# Mutating a nanobody against a bacterial DUF3764 protein

The target was a bacterial DUF3764 domain-containing protein.

Target sequence: MAKFALIKFKINNDFHDWEQVFYSHQPLARQAGILELFHAKQADDPSSVAVLMTASSFDVFDDFMKNAAEEIASSGHILESTEVTMYEN

Starting nanobody, numbered sequentially rather than by an antibody scheme: EVQLVESGGGLVQPGGSLTLSCAASGSTLSDHAAAWYRQAPGKKRELVAGINGNGKTRYMDSVKGRFTISRDNAKNSVYLQMNSLRAEDTAVYYCTAFLRPYGSSTWGYYWGQGTLVTVSS

Computed backbone of the complex, before any changes:
Amino acid sequence: MAKFALIKFKINNDFHDWEQVFYSHQPLARQAGILELFHAKQADDPSSVAVLMTASSFDVFDDFMKNAAEEIASSGHILESTEVTMYEN
Amino acid sequence: EVQLVESGGGLVQPGGSLTLSCAASGSTLSDHAAAWYRQAPGKKRELVAGINGNGKTRYMDSVKGRFTISRDNAKNSVYLQMNSLRAEDTAVYYCTAFLRPYGSSTWGYYWGQGTLVTVSS
């Protein structure tokens, strides 16, 4: 049964600059069992970003969420703006 | 309901030390990301120190070697040890943590009320 995390946040840089750092982190995410399904900027607010991730368990996401902050801080991701909602099908 | 409560602020002389504490209720801080921010009058809030769930820490350059962030899981608390204090460290210090409250499917950042640190001779 698939699990999902919808991650919403603000960025302080251009979306495509944020995106390059995001791509650079994806190999390590995949090694942790996390696969990105999409990422996008909000159509009427390009500083608002959404990412959808999938993994085999919520524990994988919880472990990831506990440790992600320091690794993503340089991307332009405004850490304190982050909200993550968990889903399952 | 998640609450973060800071304490330990006060007036201290240059070169002195203070320990700030942040206690959580309504969720656990164990293995969670937490941080201290500060805001001086007329300035933007800035990250001072952070600690990840695995214990990895980071510090703003101006506080490296003087400040130490730490965690005590038994007390559900995070601390900031501040040594060799300077006038420019004067600010309101805020604790924050990235938490999923008990019974929630949503992670978010939670903030304390702030504690004032004044460094003055």
């Amino acid at each position: 049964m698939a699990k999902f995390a919808l991650i919403k946040f603000k960025i302080n840089n251009d979306f495509h600059d944020w995106e390059q750092v995001f791509y650079s982190h994806q190999p390590l995410a995949r090694q942790a069992g996390i696969l990105e399904l999409f990422h996008a900027k909000q159509a009427d607010d390009p500083s608002s970003v959404a990412v959808l991730m999938t993994a085999s368990s919520f524990d994988v996401f919880d472990d990831f969420m506990k440790n992600a902050a320091e690794e993503i801080a340089s991307s332009g991701h405004i850490l304190e703006s982050t909200e993550v909602t968990m889903y399952e099908n | 309901e998640v609450q973060l409560v800071e304490s330990g602020g006060g007036l201290v002389q240059p070169g002195g030390s203070l320990t700030l504490s942040c206690a959580a209720s309504g969720s656990t801080l164990s293995d969670h990301a937490a941080a201290w921010y500060r805001q001086a009058p007329g300035k933007k809030r800035e990250l001072v120190a952070g600690i990840n769930g695995n214990g990895k820490t980071r510090y703003m350059d101006s506080v490296k070697g003087r400040f130490t962030i730490s965690r005590d899981n038994a007390k559900n608390s995070v601390y900031l040890q501040m040594n060799s204090l300077r006038a420019e460290d004067t600010a309101v210090y805020y604790c924050t943590a990235f938490l999923r409250p008990y019974g929630s499917s949503t992670w978010g950042y939670y903030w304390g009320q702030g504690t004032l640190v004044t460094v003055s001779s």

All structures and binding effects described here were predicted by computation, not measured in a laboratory.

## Design 1: A33Y

Introduced into the binder's CDR1, A33Y improved the predicted affinity. Ala33 had only grazed the target's Lys66 and Ala69, whereas tyrosine reached far enough to rest against Ala69 and Leu79. The ring probably covered a nonpolar patch that a methyl group left open. This design became the incumbent, the best so far and the base for further mutations.

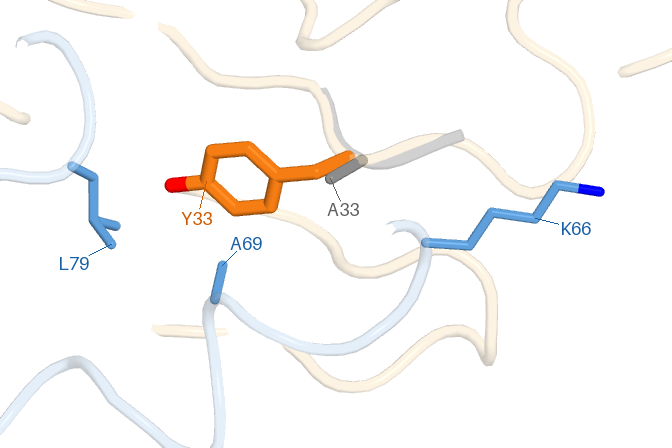
A33Y, with the old side chain in gray, the new one in orange, and target residues Lys66, Ala69 and Leu79 in blue. In every panel, a dashed line is a polar contact in that particular model; a bond that most other predictions lack is treated as absent in the text.

## Design 2: G108H

Here G108H, in CDR3, kept predicted binding steady. Glycine had made only glancing contact with the target's Thr82, while histidine lay against the target's Glu83 and hydrogen-bonded to it. The added bond brought no clear benefit, perhaps because both partners had to give up water to form it. The incumbent kept Gly108.

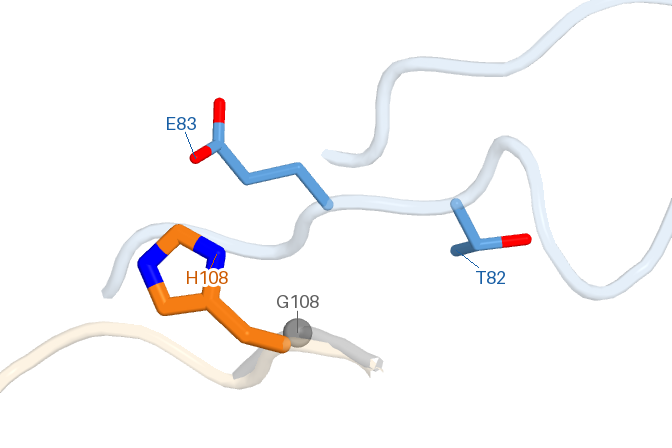
G108H beside target residues Thr82 and Glu83.

## Design 3: Y109A

The Y109A variant's predicted binding fell far short of the incumbent's. In CDR3, Tyr109 had leaned on the target's Leu79 and Glu80 and hydrogen-bonded to the Leu79 backbone. Alanine has neither the ring nor the hydroxyl for that job, and the binder could no longer be placed reliably on the target. Tyrosine stayed.

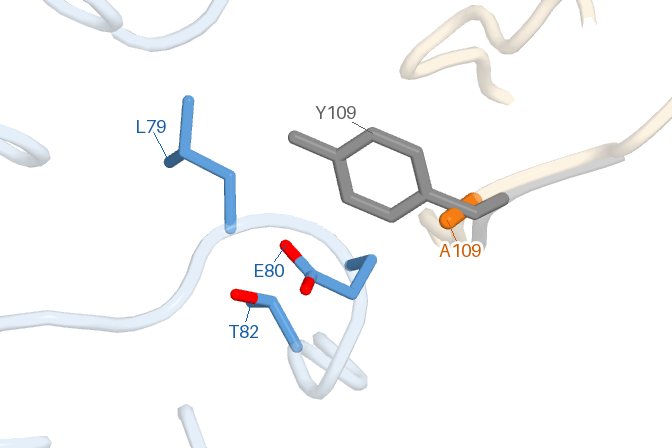
Y109A with target residues Leu79, Glu80 and Thr82.

## Design 4: Y33F

The Y33F variant's computed affinity for the target was maintained. Phenylalanine kept this CDR1 position against the target's Ala69, although the packing with Leu79 went, as did that between binder Asn52 and target Glu70. This suggested that the earlier gain owed more to the ring than to its hydroxyl. With no advantage to switching, Tyr33 remained.

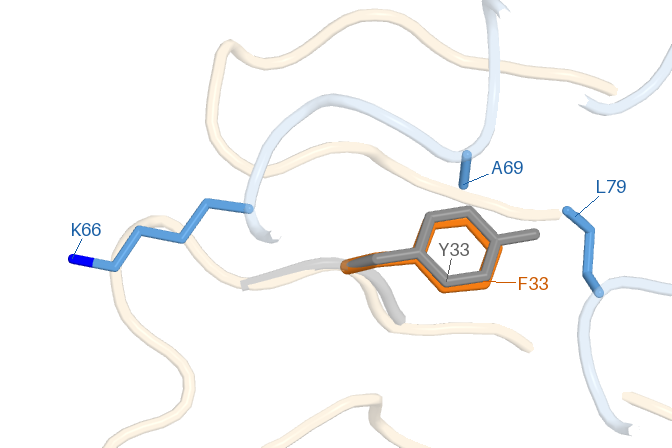
Y33F near target residues Lys66, Ala69 and Leu79.

## Design 5: Y33F and W107L

Carrying Y33F and W107L, the modelled complex appeared far less stable than the incumbent. Trp107 in CDR3 had nestled against the target's Asp62, Met65, Val84 and Met86, with a hydrogen bond to Asp62 and a backbone bond to Val84. Leucine kept only the backbone bond.

The binder shifted, bringing its Phe33 onto the target's Met65 and Lys66 and separating its Tyr37 from the target's Glu80. Since Y33F alone had been neutral, losing the broad tryptophan ring was the likely cause. Neither mutation was kept.

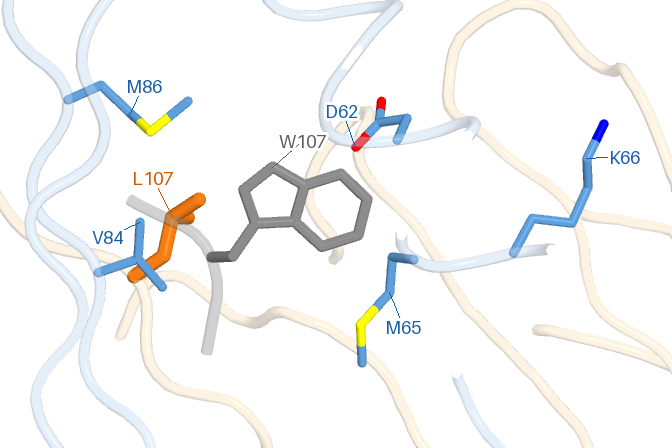
W107L among target residues Asp62, Met65, Lys66, Val84 and Met86.

## Design 6: G53Q and W107F

Introduced together, G53Q and W107F severely compromised the predicted affinity. The backbone of Gly53, in CDR2, had hydrogen-bonded to the target's Lys66 and Asn67, but the variant gave no trustworthy binding geometry to compare. Glutamine may have crowded that close approach, while phenylalanine in CDR3 lacked the ring NH that tryptophan can offer the target's Asp62. The two effects could not be separated, and the incumbent stood.

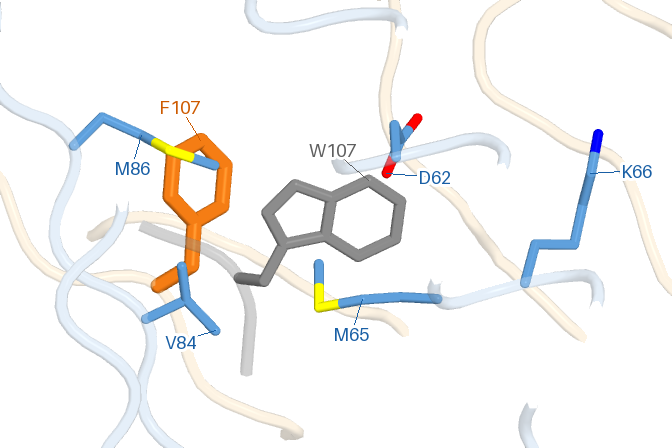
W107F with target residues Asp62, Met65, Lys66, Val84 and Met86.

## Design 7: D31W and H32Q

Here D31W and H32Q, both in CDR1, sharply lowered predicted binding. Asp31 had brushed the target's Lys66, and the tryptophan found no lasting partner. Gln32 rested on Lys66 as histidine had.

Elsewhere, binder Asn52 lost its hold on target Asn67, and binder Tyr37 stopped packing against target Glu80, though new contacts included a salt bridge from binder Lys56 to target Glu70. The damage may have been indirect and could not be assigned to either mutation. Both were dropped.

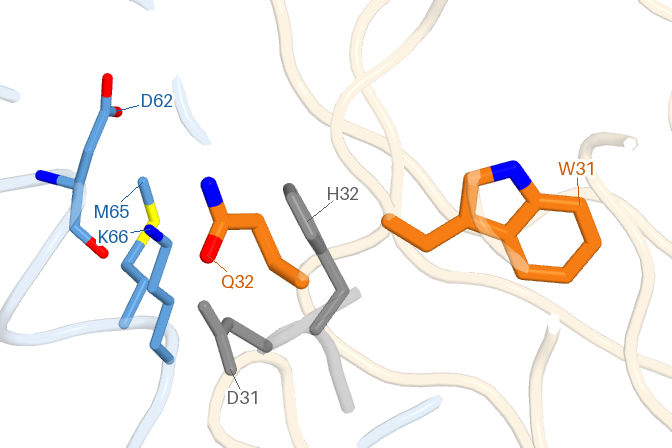
D31W and H32Q with target residues Asp62, Met65 and Lys66.

## Design 8: F98L

In predicted binding, the F98L variant underperformed the incumbent by a wide margin. Phe98 in CDR3 had spanned the target's helical Met65 and loop residue Thr82, but leucine reached only Met65. Binder Gly53 also lost its hydrogen bond to target Asn67, while binder Tyr33 gained one to target Glu70. The flat ring apparently filled this space better than a smaller, branched side chain, and it was retained.

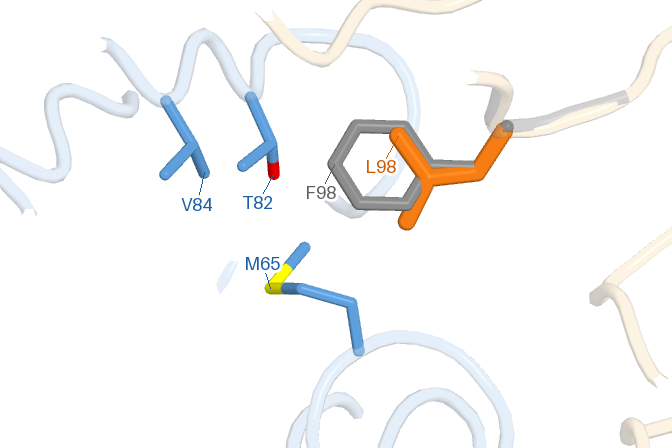
F98L beside target residues Met65, Thr82 and Val84.

## Design 9: T106I

The T106I variant's predicted affinity for the target increased. Both threonine and isoleucine at this CDR3 position lay against the target's Glu83, so the contacts alone did not explain the gain. The flanking binder residues, Ser105 and Trp107, paired backbone to backbone with a target strand. Isoleucine favors such extended conformations and may have buried more nonpolar surface there. The design, now carrying A33Y and T106I, became the incumbent.

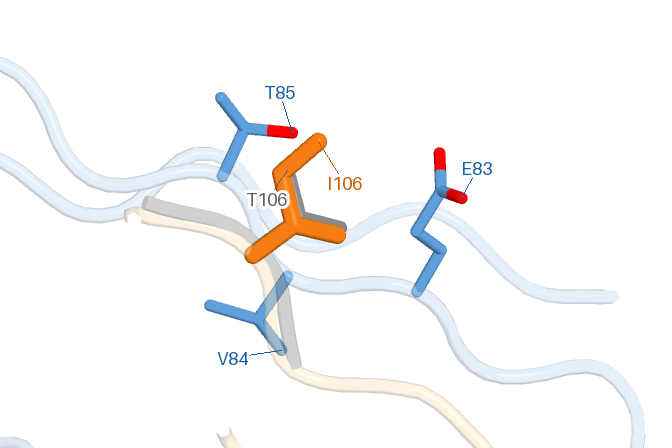
T106I alongside target residues Glu83, Val84 and Thr85.

## Design 10: G53N

With G53N in CDR2, the modelled complex appeared less stable than the incumbent. Asparagine pressed against the target's Lys66 and Asn67 and hydrogen-bonded to the latter, but the backbone bonds that glycine had made disappeared. Its binder neighbors Asn52 and Asn54 also lost hydrogen bonds to Asn67. Making room for a side chain seemed to disturb the fit of the whole loop, and Gly53 stayed.

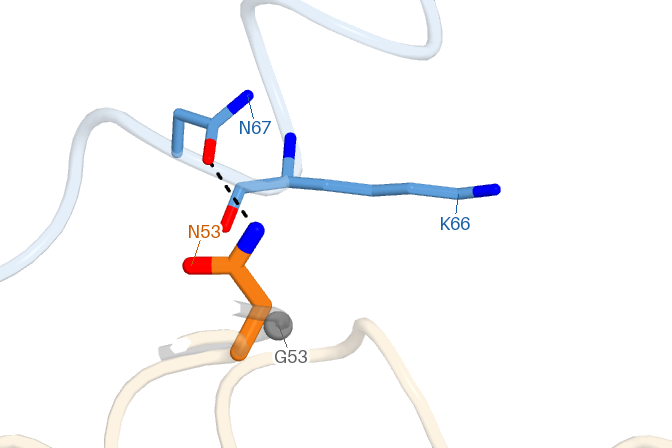
G53N next to target residues Lys66 and Asn67.

## Design 11: F98Y

Placed in the binder's CDR3, F98Y gave a greatly weakened predicted affinity. Phenylalanine had sat against the target's Met65 and Thr82, whereas the tyrosine variant yielded no dependable arrangement of the complex. The added hydroxyl may have lacked either room or a polar partner. Together with the leucine result, this suggested a site with narrow tolerances, and Phe98 was kept.

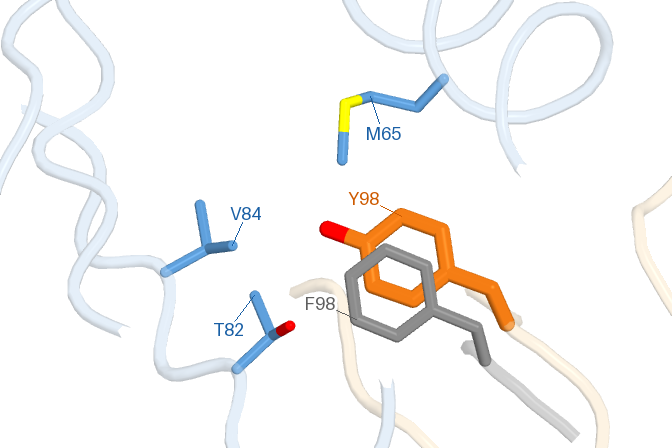
F98Y with target residues Met65, Thr82 and Val84.

## Design 12: Y109T

Here Y109T lowered computed binding steeply. As with alanine at this CDR3 position, no convincing placement of the binder emerged. Threonine has a hydroxyl, but it was probably too short to reach the backbone of the target's Leu79 or to cover Leu79 and Glu80 as tyrosine had. The incumbent was unchanged.

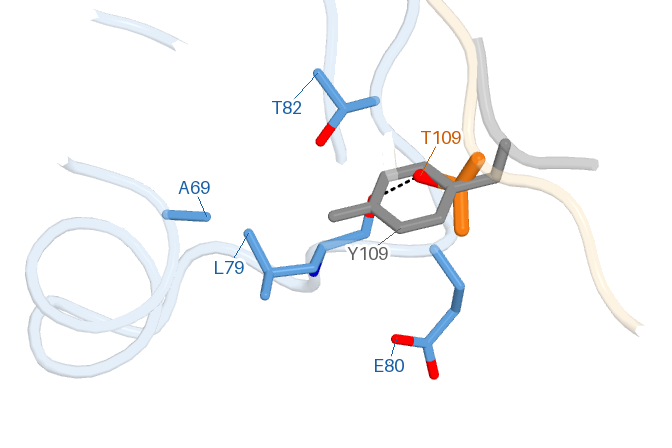
Y109T near target residues Ala69, Leu79, Glu80 and Thr82.

## Design 13: S105K

The S105K variant's predicted binding lagged far behind the incumbent's. Lysine preserved the backbone hydrogen bond between this CDR3 position and the target's Met86, and even added contact with the target's Phe58. Those contacts did not account for the loss, although holding a long, charged side chain beside nonpolar residues may have been costly. Ser105 remained.

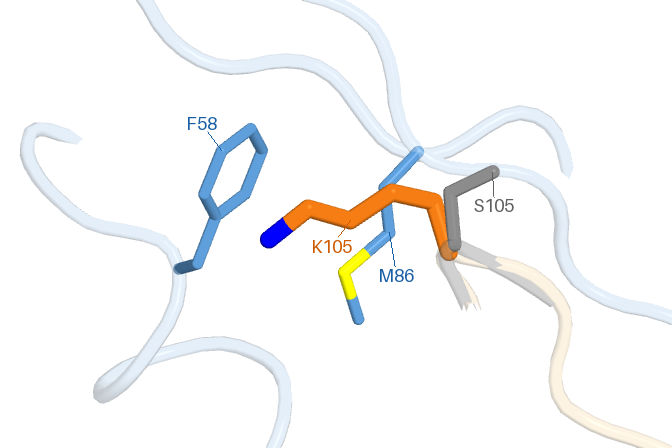
S105K beside target residues Phe58 and Met86.

## Design 14: L99I and G108H

With L99I and G108H in CDR3, the variant's computed affinity rose. Neither leucine nor isoleucine at position 99 engaged the target consistently, and His108 only skimmed the target's Thr82 and Glu83, where glycine had skimmed Thr82. Direct contacts therefore offered little explanation.

G108H had been neutral on an earlier incumbent, which hinted at a role for Ile99, perhaps in shaping the loop. But L99I was never tried alone, so the gain belonged to the pair. Both joined A33Y and T106I in the new incumbent.

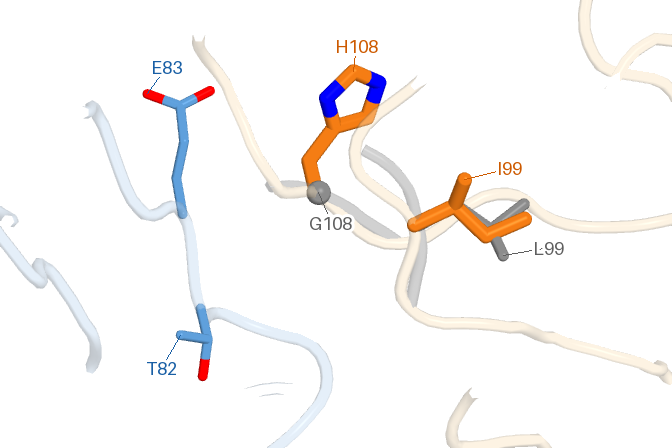
L99I and G108H with target residues Thr82 and Glu83.

## Design 15: W107M and H108Y

Carrying W107M and H108Y in CDR3, the complex was predicted to be much less stable than the incumbent, and its geometry was too uncertain to interpret. Trp107 had lain across the target's Asp62, Met65, Lys66 and Val84, while His108 had hardly met the target. Flexible methionine was plausibly a poor substitute for a rigid ring that also bonded to Asp62, but the tyrosine could have contributed too. Neither was carried forward.

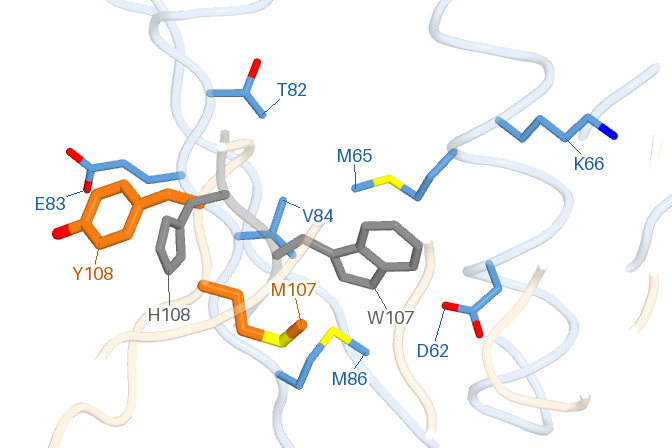
W107M and H108Y with target residues including Asp62, Met65, Glu83 and Val84.

## Design 16: D31N

Introduced into CDR1, D31N left the predicted affinity about the same. Aspartate and asparagine alike made only marginal contact with the target's Lys66. The negative charge therefore seemed to contribute little, despite the nearby lysine. The incumbent kept Asp31.

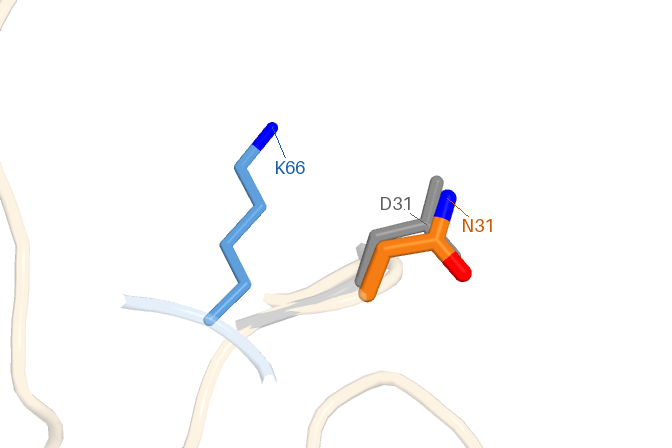
D31N near target residue Lys66.

## Design 17: K56I and F98Y

Here K56I and F98Y greatly reduced predicted binding. In CDR2, Lys56 had rested on the target's Glu70 and formed a salt bridge with Glu71, whereas uncharged isoleucine merely grazed Glu70. In CDR3, Tyr98 kept contact with the target's Met65 but not Thr82, and binder Ile106 came away from target Glu83. F98Y alone had already been very damaging, so the cost of removing the salt bridge remained unknown. Both mutations were discarded.

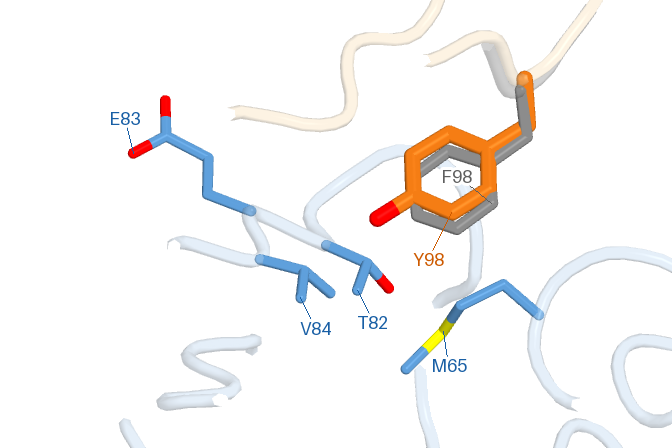
F98Y among target residues Met65, Thr82, Glu83 and Val84.

## Design 18: I106L

The I106L variant's modelled binding matched the incumbent's. Isoleucine had packed against the target's Glu83, while leucine lightly touched Glu83, Val84 and Thr85 along the strand. The tie suggested that nonpolar character mattered more than exact branching at this CDR3 position. Ile106 stayed.

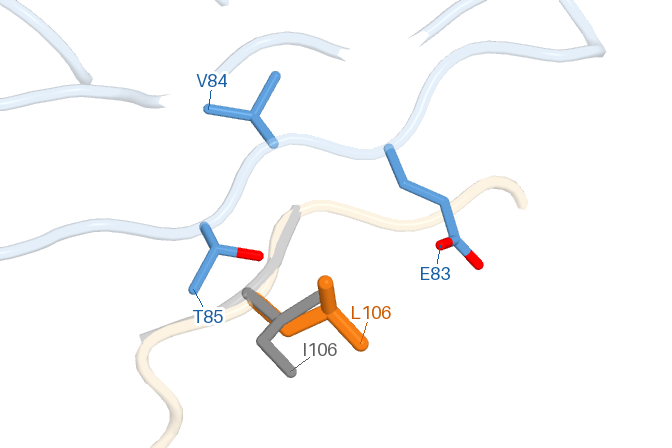
I106L alongside target residues Glu83, Val84 and Thr85.

## The final design: A33Y, L99I, T106I and G108H

Design 14 was the best overall. It was predicted to bind far better than the starting nanobody, and its interface was modelled with confidence.

Final sequence: EVQLVESGGGLVQPGGSLTLSCAASGSTLSDHYAAWYRQAPGKKRELVAGINGNGKTRYMDSVKGRFTISRDNAKNSVYLQMNSLRAEDTAVYYCTAFIRPYGSSIWHYYWGQGTLVTVSS

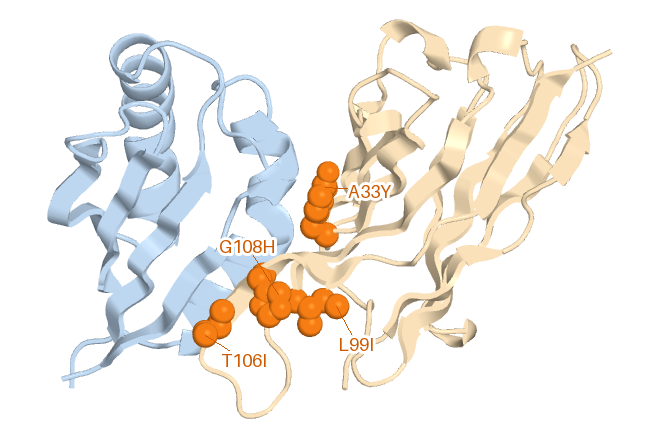
The whole final complex, with the target in pale blue, the binder in pale orange and the side chains that differ from the start as orange spheres.

## What this target wants from a binder

The predictions favor an aromatic core in the binder's CDR3: Phe98 against the target's Met65 and Thr82, Trp107 between the target's Asp62 helix and Val84 strand, and Tyr109 on the target's Leu79 and Glu80. Every design that replaced one of them fared far worse, though Trp107 was only changed alongside other mutations.

Around that core, they favor an aromatic ring at binder position 33, isoleucine or leucine at 106, and Ile99 paired with His108. Small residues suit positions 53 and 105, where glycine and serine bond to the target through their backbones. The best design also kept salt bridges from its Lys56, Arg58 and Arg100 to the target's Glu71, Glu70 and Asp62, respectively, although none was tested in isolation.

The changes to avoid, by these predictions, are shrinking the core aromatics, adding a hydroxyl to Phe98, crowding position 53, placing lysine at 105, and combining D31W with H32Q.